The target was a cytoplasmic protein from Bacillales.

Target sequence: MHIKFSCTGGLANLHLTFQTDTTDLPEEQAKELINLIQQSNLFHLKPSEVKGAAIQGADAFSYELGITDDEKNVSFSVNDLTAPKDMLPVLDYLRNLAIKEKMEK

Starting minibinder sequence: SPTIPKKDLQKLMDELDGYLDELEKFKKRLEKAPSEKVKKEMLKVWNKAYEVLKKIVKYEPQVPLEDMFRIHFGHADLRWALN

Computed backbone of the complex, before any changes:
């Protein structure tokens, strides 16, 4: 399963990116991430549930998430105000991985 | 870029962390029992934290990168609890 993630914005104009294949992750991390993705039901979200409302304020973070699994391919563009609640655990997990990667450089 | 003394920046950071701690307590209350009254109270504290965050951002070059992630995402994630 291939994952592309980005988080941009906030008052300091932060920018975080993370891209991985779950086969390249430690087994326990890959299991956790795959379980979160399955629990979020991302492959069955309606387009109307993920389209953003008008952005309010310069403090919001924007998220881009792309997931490819064999024949399935989904991508989402959401922000702090429009992200479905079920997507939040996946965004949090991936954002933490992106922070760890940035801090190791 | 403007600068401030290290002790003044630490005071702002401590003030923000105090609000973030308070907001986390509101989040736990909402997880146990949803309440619009509690959300409105939480939003007031969230806005106070936002005003402190705006002050800190003015001195961004003086703030360690790890702390910038912590305060920005700590504050933003608590907005998720208000939704």
């Amino acid at each position: 399963m291939h994952i592309k993630f980005s988080c941009t914005g906030g008052l300091a104009n932060l920018h975080l990116t993370f891209q991985t294949d779950t086969t390249d992750l430690p087994e326990e991390q890959a299991k956790e991430l795959i379980n979160l993705i399955q629990q979020s039901n991302l492959f069955h979200l309606k387009p109307s549930e993920v389209k953003g409302a008008a952005i309010q304020g310069a403090d919001a973070f924007s998220y881009e998430l792309g997931i490819t699994d064999d024949e399935k391919n989904v991508s989402f563009s959401v922000n702090d105000l429009t992200a479905p609640k079920d997507m939040l655990p996946v965004l949090d997990y991936l954002r933490n991985l992106a922070i760890k990667e940035k801090m190791e450089k | 870029s403007p600068t401030i003394p290290k002790k003044d920046l630490q005071k702002l950071m401590d003030e923000l962390d105090g609000y973030l701690d308070e907001l986390e307590k509101f989040k736990k209350r909402l997880e146990k029992a949803p309440s619009e009254k509690v959300k409105k109270e939480m939003l007031k504290v969230w806005n106070k934290a936002y005003e402190v965050l705006k002050k800190i951002v003015k001195y961004e070059p003086q703030v360690p990168l790890e702390d910038m992630f912590r305060i920005h995402f700590g504050h933003a994630d608590l907005r998720w609890a208000l939704n």

All structures and outcomes described here were predicted by computation, and none was tested in the laboratory.

## Variant 1: Y50R/E66Q

All told, the Y50R/E66Q variant was predicted to bind more strongly than the starting design, and it became the incumbent, the basis for further mutations. In the binder's second helix, Tyr50 had rested against target Leu11 and Asp59. Arginine gave up the leucine contact but formed a salt bridge with the aspartate. In the third helix, Gln66 only grazed target Met103, against which Glu66 had lain. The new charge pair was the likeliest source of the gain, although neither mutation was tested alone.

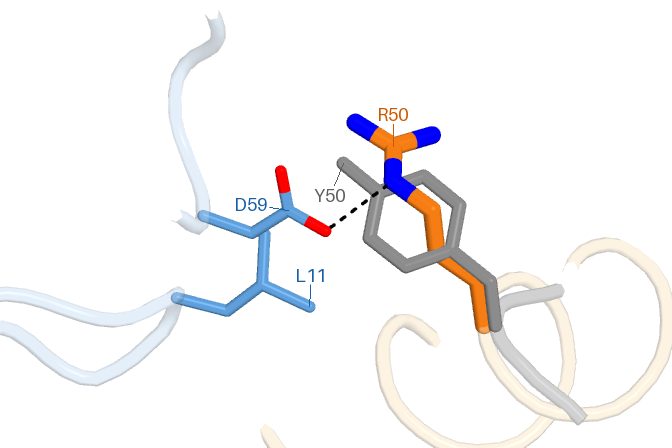
The Y50R site, with the old side chain in gray, the new one in orange, and target Leu11 and Asp59 in blue. Each close-up shows one of several predicted models, with close polar atoms joined by dashes; the text follows the consensus of the predictions, so the two can differ.

## Variant 2: R50M/R79K

The predicted interface of R50M/R79K was worse than the incumbent's. Methionine touched target Leu11 and Asp59 but had no charge to pair with the latter. Binder Lys79 lost the arginine's faint contact with target Leu81, and the binder's C-terminal end loosened its hold on target Asp80. The result was consistent with a useful salt bridge at position 50, though R79K may have shared the cost.

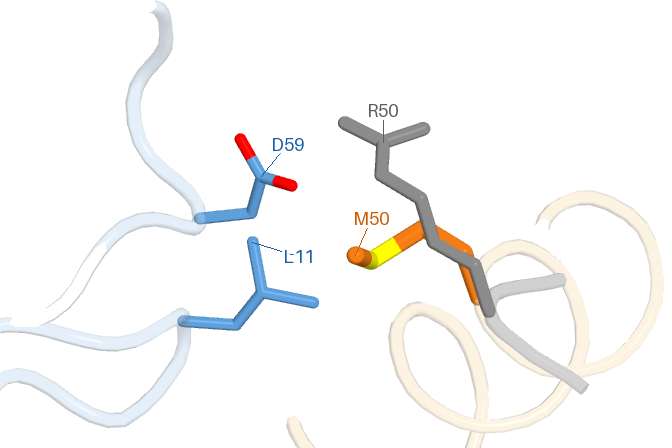
R50M beside target Leu11 and Asp59.

## Variant 3: F73L

Predicted binding after F73L was greatly reduced. Phe73, in the binder's third helix, had occupied a pocket formed by target Cys7, Leu16, Phe61, Arg95 and Ile99. Leucine no longer reached the strand residues Cys7 and Leu16. Hydrophobic character alone therefore seemed insufficient: the side chain apparently also had to span the pocket.

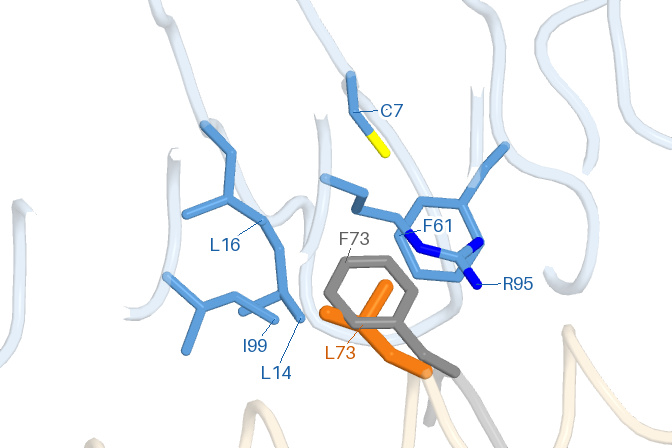
F73L among target Cys7, Leu14, Leu16, Phe61, Arg95 and Ile99.

## Variant 4: F69V/H72W

When introduced into the incumbent, F69V/H72W severely impaired modelled binding. Binder Phe69 had covered target Leu14, Leu16, Ile99, Lys102 and Met103, while binder His72 had hydrogen-bonded to the backbone of target Ala12. The variant could not be placed reliably on the target, so its contacts offered no explanation. Lost nonpolar coverage at 69 and crowding at 72 were both plausible.

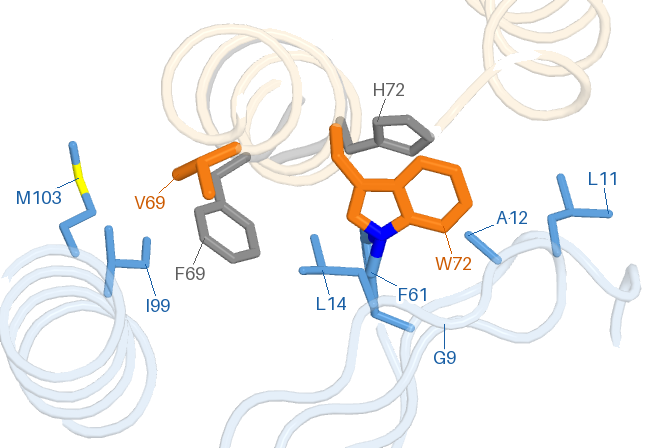
F69V/H72W with target Leu11, Ala12, Leu14, Phe61, Ile99 and Met103.

## Variant 5: M68Y

On this prediction, M68Y made binding about the same, and it was not kept. Tyrosine in the binder's third helix settled against target Ala12 and Leu14, which methionine had only brushed. Meanwhile, Leu14 exchanged its contact with binder Phe69 for one with Phe73. The ring may have redistributed packing along this target loop without improving it.

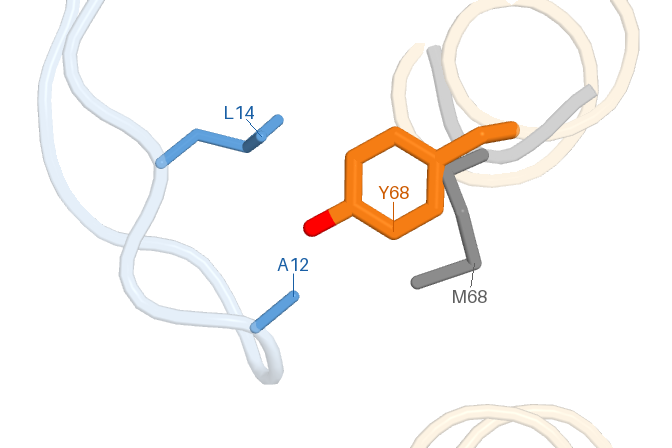
M68Y next to target Ala12 and Leu14.

## Variant 6: F69M/H72F

Overall, the F69M/H72F variant was expected to bind more weakly. Binder Met69 retained target Ile99 and Met103 but lost Leu14, Leu16 and Lys102. Binder Phe72 lay against target Leu11, Ala12 and Phe61, yet without a ring nitrogen it could not reproduce histidine's hydrogen bond to the backbone. Either loss could have accounted for the decline.

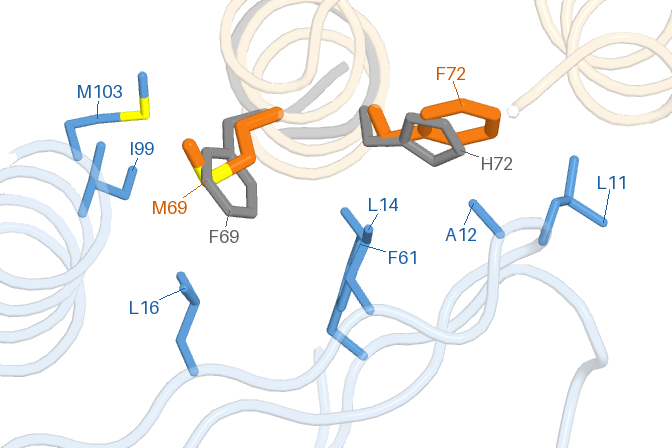
F69M/H72F with target Leu11, Ala12, Leu14, Leu16, Phe61, Ile99 and Met103.

## Variant 7: H72Y/F73W

For H72Y/F73W, the computed interface was far worse than the incumbent's. No dependable binding arrangement emerged. Both mutations enlarged rings that were already engaged, binder His72 at the target's Ala12 loop and binder Phe73 in the adjoining pocket. Overcrowding was a reasonable inference, but it could not be assigned to either position.

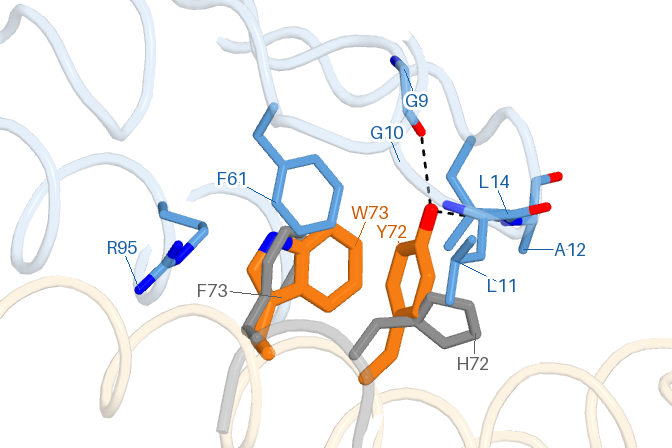
H72Y/F73W near target Gly9, Gly10, Leu11, Ala12, Leu14, Phe61 and Arg95.

## Variant 8: L65F/F73Y

Modelled binding after L65F/F73Y fell sharply. Binder Leu65 had leaned on target Met103, and phenylalanine added bulk there, while tyrosine added a hydroxyl to the ring that had filled the largely nonpolar pocket. The geometry of the complex was too uncertain to show whether one mutation or their combination was responsible.

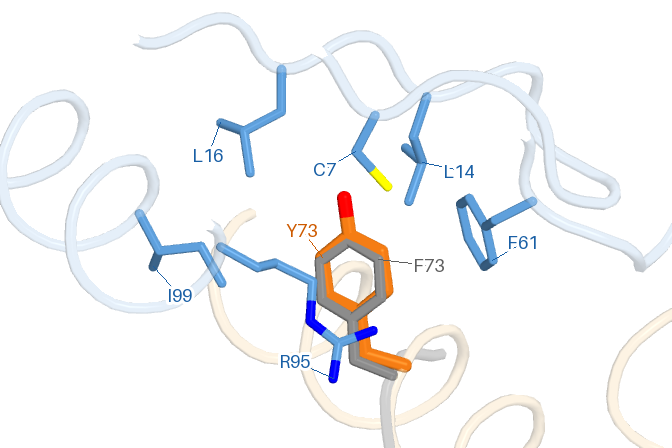
F73Y among target Cys7, Leu14, Leu16, Phe61, Arg95 and Ile99.

## Variant 9: F69Y/W80R

Introducing F69Y/W80R greatly improved predicted binding, and both mutations passed into the new incumbent. Binder Tyr69 kept the phenylalanine's contacts apart from target Lys102. Near the end of the third helix, binder Trp80 had touched target Tyr63 and Leu88 and hydrogen-bonded to target Asp80. Arginine preserved the Leu88 contact, hydrogen-bonded to Tyr63 and formed salt bridges with target Asp80 and Asp92. A long cationic side chain appeared to suit this acidic site despite the nearby target Arg95, although this variant alone could not apportion the gain.

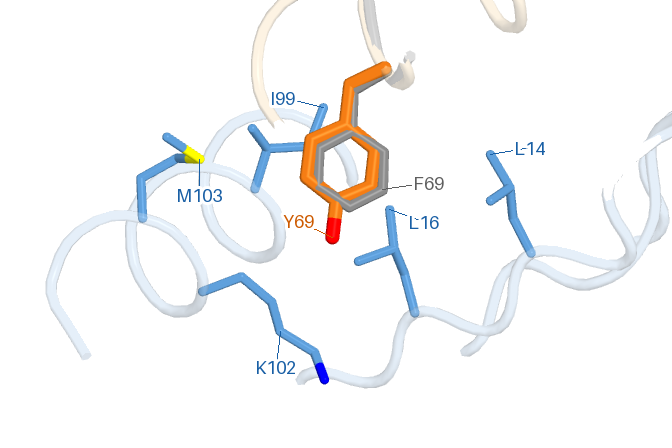
F69Y against target Leu14, Leu16, Ile99, Lys102 and Met103.

## Variant 10: F73Q/R79F

According to the prediction, F73Q/R79F made binding much weaker. Binder Gln73 stayed against target Arg95 and hydrogen-bonded to Asn96, but abandoned Cys7, Leu16, Phe61 and Ile99. Binder Phe79 gained packing against target Asp59, Ala60 and Leu81. These additions apparently could not compensate for a vacated hydrophobic pocket.

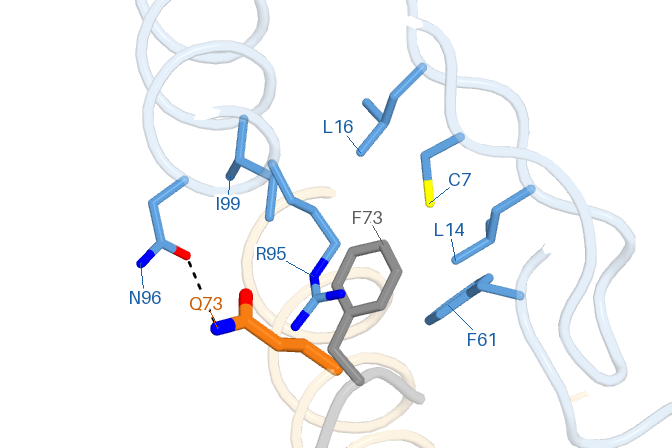
F73Q with target Cys7, Leu16, Phe61, Arg95, Asn96 and Ile99.

## Variant 11: Y69F

On balance, the Y69F reversion was predicted to bind much like the incumbent, so Tyr69 stayed. Phenylalanine regained target Lys102 and otherwise covered the same surface, suggesting that the hydroxyl mattered little. Because this variant retained W80R without F69Y, it pointed to binder Arg80 as the source of the large gain in variant 9.

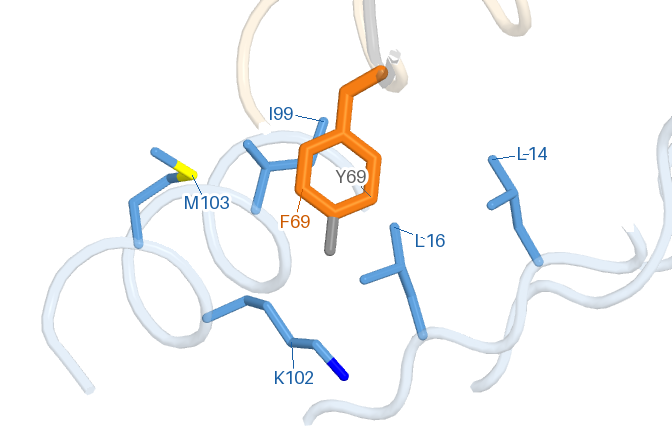
Y69F against target Leu14, Leu16, Ile99, Lys102 and Met103.

## Variant 12: V57F/D77Y

The modelled interface of V57F/D77Y was much poorer than the incumbent's. In the binder's second helix, Phe57 added target Leu11 to the valine's contact with Ala12. In the third, Tyr77 lay against target Arg95 and hydrogen-bonded to it, replacing the aspartate's salt bridge. That bridge may have been worth more than relief from the like charges of target Asp80 and Asp92. However, binder His72 also altered its contacts with the target loop, and the ring at 57 could have contributed.

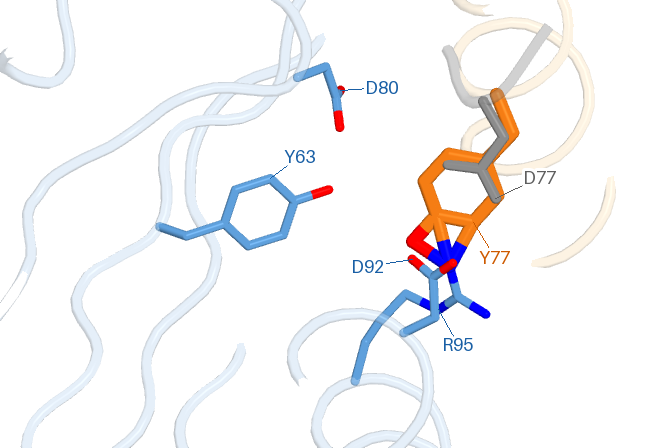
D77Y with target Tyr63, Asp80, Asp92 and Arg95.

## Variant 13: R80A

Computed binding after R80A dropped steeply. Alanine scarcely reached target Asp80 and Leu81. The arginine's salt bridges to target Asp80 and Asp92 were gone, as were its hydrogen bond to Tyr63 and its contact with Leu88. Since a small residue fared so poorly, the benefit of W80R probably came from arginine's own interactions and not simply from removing a bulky tryptophan.

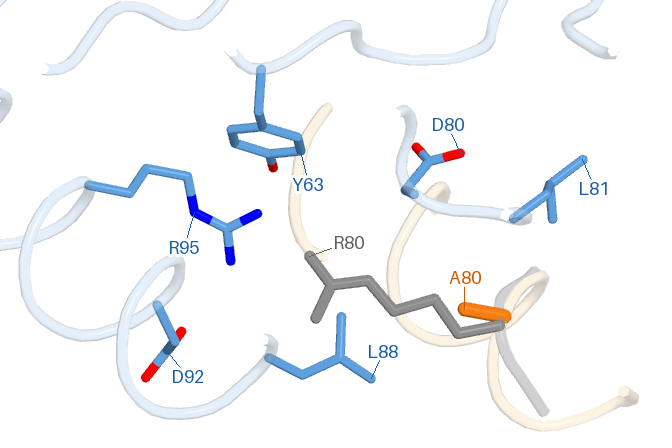
R80A with target Tyr63, Asp80, Leu81, Leu88, Asp92 and Arg95.

## Variant 14: E60Q

Placed in the incumbent, E60Q improved predicted binding and was carried forward. Glu60, in the binder's second helix, had only skimmed target Ala12 and Leu14, and glutamine remained marginal, near Ala12. Elsewhere, binder Met68 gained contact with target Leu14, while binder His72 lost target Leu11. These small changes did not clearly explain the improvement.

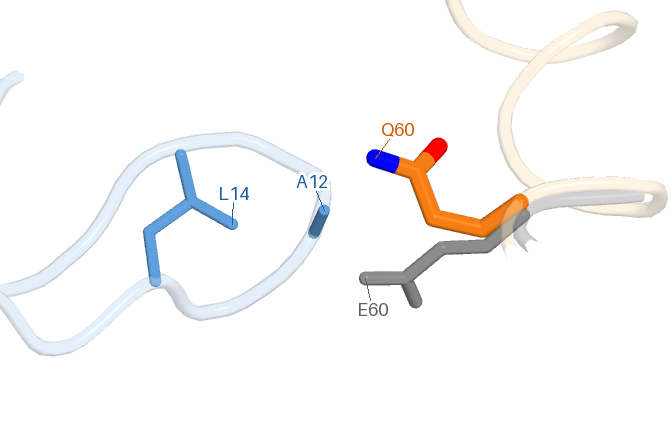
E60Q near target Ala12 and Leu14.

## Variant 15: F73L/D77T

As modelled, F73L/D77T made binding far weaker. Binder Leu73 held only target Arg95 and Ile99, and Thr77 found no lasting partner in place of the salt bridge to Arg95. The binder also shifted, with its Trp46 and Arg50 no longer resting against target Asp59. F73L had been very costly alone, so the separate effect of D77T could not be judged.

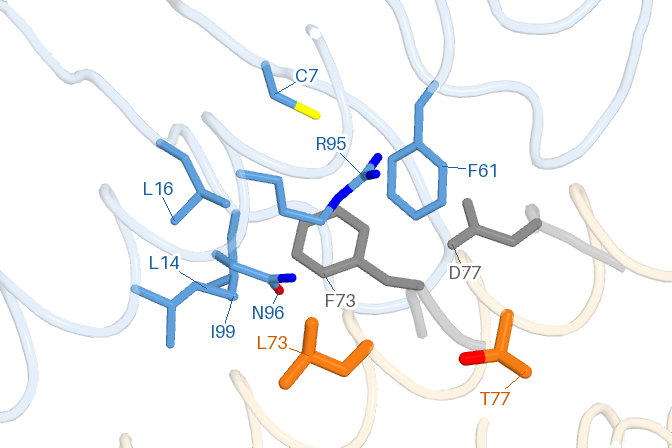
F73L/D77T with target Cys7, Leu16, Phe61, Arg95, Asn96 and Ile99.

## Variant 16: W46H/F73Y

All told, W46H/F73Y was predicted to bind about as well as the incumbent, and it was not adopted. Binder His46 met target Asp59 as tryptophan had, and binder Tyr73 kept all the phenylalanine's pocket contacts while adding target Leu14. The pocket could thus accommodate tyrosine in this setting. The outcome of variant 8 may instead have reflected L65F or the other sequence differences between the two designs.

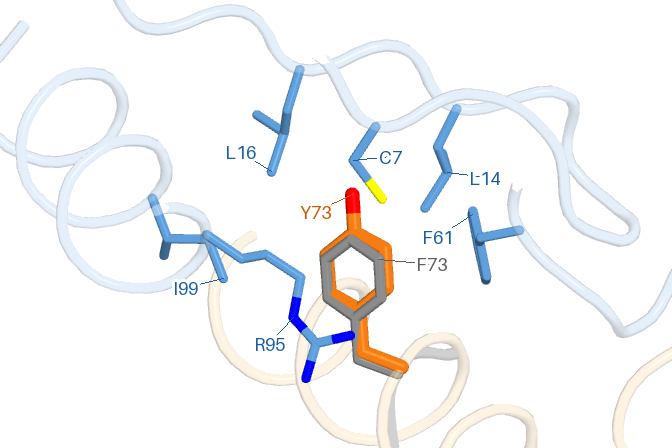
F73Y with target Cys7, Leu14, Leu16, Phe61, Arg95 and Ile99.

## Variant 17: F73Q

With F73Q alone, the predicted interface was far worse than the incumbent's. Glutamine made only glancing contact with target Arg95, Asn96 and Ile99 and none with Cys7, Leu16 or Phe61. The binder's second helix lost contacts as well. A flexible polar side chain seemed unable to replace the ring, which suggested that F73Q could have accounted for variant 10 by itself.

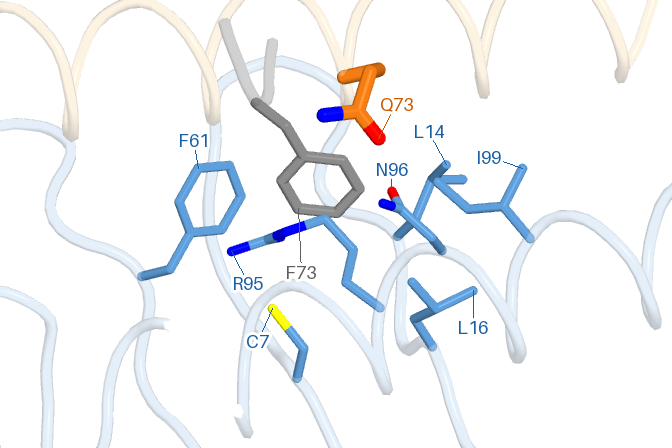
F73Q among target Cys7, Leu14, Leu16, Phe61, Arg95, Asn96 and Ile99.

## Variant 18: V57R

Expected binding after V57R was essentially unchanged, and valine was retained. Arginine kept the contact with target Ala12 and added a hydrogen bond to the backbone of target Leu11. The cost of ordering and partly desolvating a long charged side chain may have offset that bond.

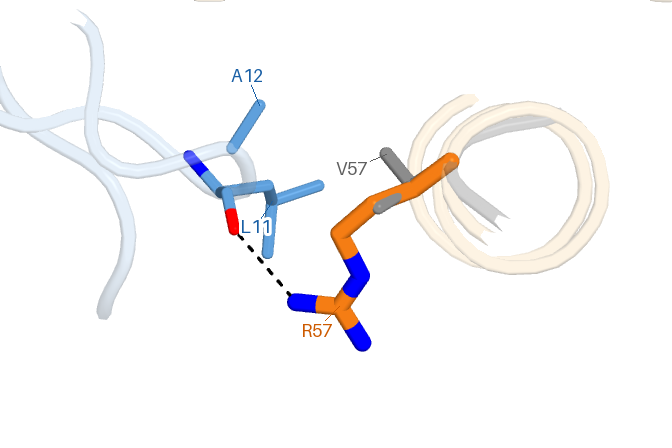
V57R beside target Leu11 and Ala12.

## The resulting design and the target's preferences

The best design was variant 14, which carried Y50R/E60Q/E66Q/F69Y/W80R. Its interface was modelled with confidence, and it was predicted to bind far better than the starting design.

Final sequence: SPTIPKKDLQKLMDELDGYLDELEKFKKRLEKAPSEKVKKEMLKVWNKAREVLKKIVKYQPQVPLQDMYRIHFGHADLRRALN

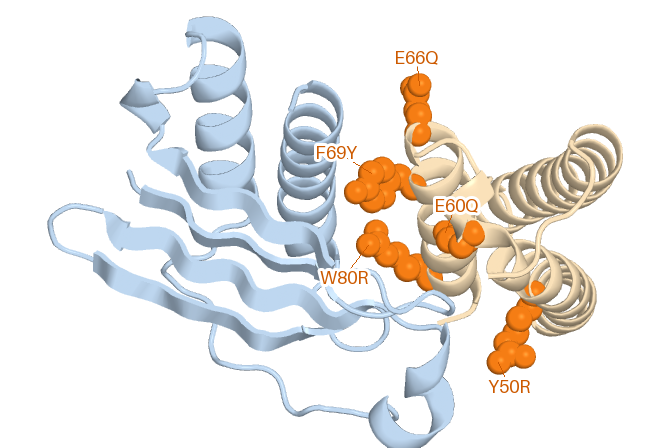
The final complex, with the target in pale blue, the binder in pale orange, and side chains that differ from the start as orange spheres.

The predictions favored an aromatic center on the binder's third helix. Position 73 called for a ring that spanned the target pocket from Cys7 and Leu16 to Arg95 and Ile99: phenylalanine served, as did tyrosine in one setting. Position 69 accepted either residue against target Leu16 and Ile99. Histidine remained the preferred residue at 72, though its replacements were tested only alongside other mutations.

Around this center, the predictions favored complementary charges. The clearest case was binder Arg80 between target Asp80 and Asp92. Binder Arg50 opposite target Asp59 and binder Asp77 opposite target Arg95 had less direct support, from paired mutations. Neutral glutamine was preferred to glutamate at binder position 60.

The predictions argued most directly against leucine or glutamine at 73 and alanine at 80. They also disfavored combinations that removed the ring at 69, enlarged the ring at 72, replaced Asp77 or joined L65F with F73Y. Extra contacts with the target loop from Leu11 to Leu14, made by binder Tyr68 or Arg57, brought no predicted advantage.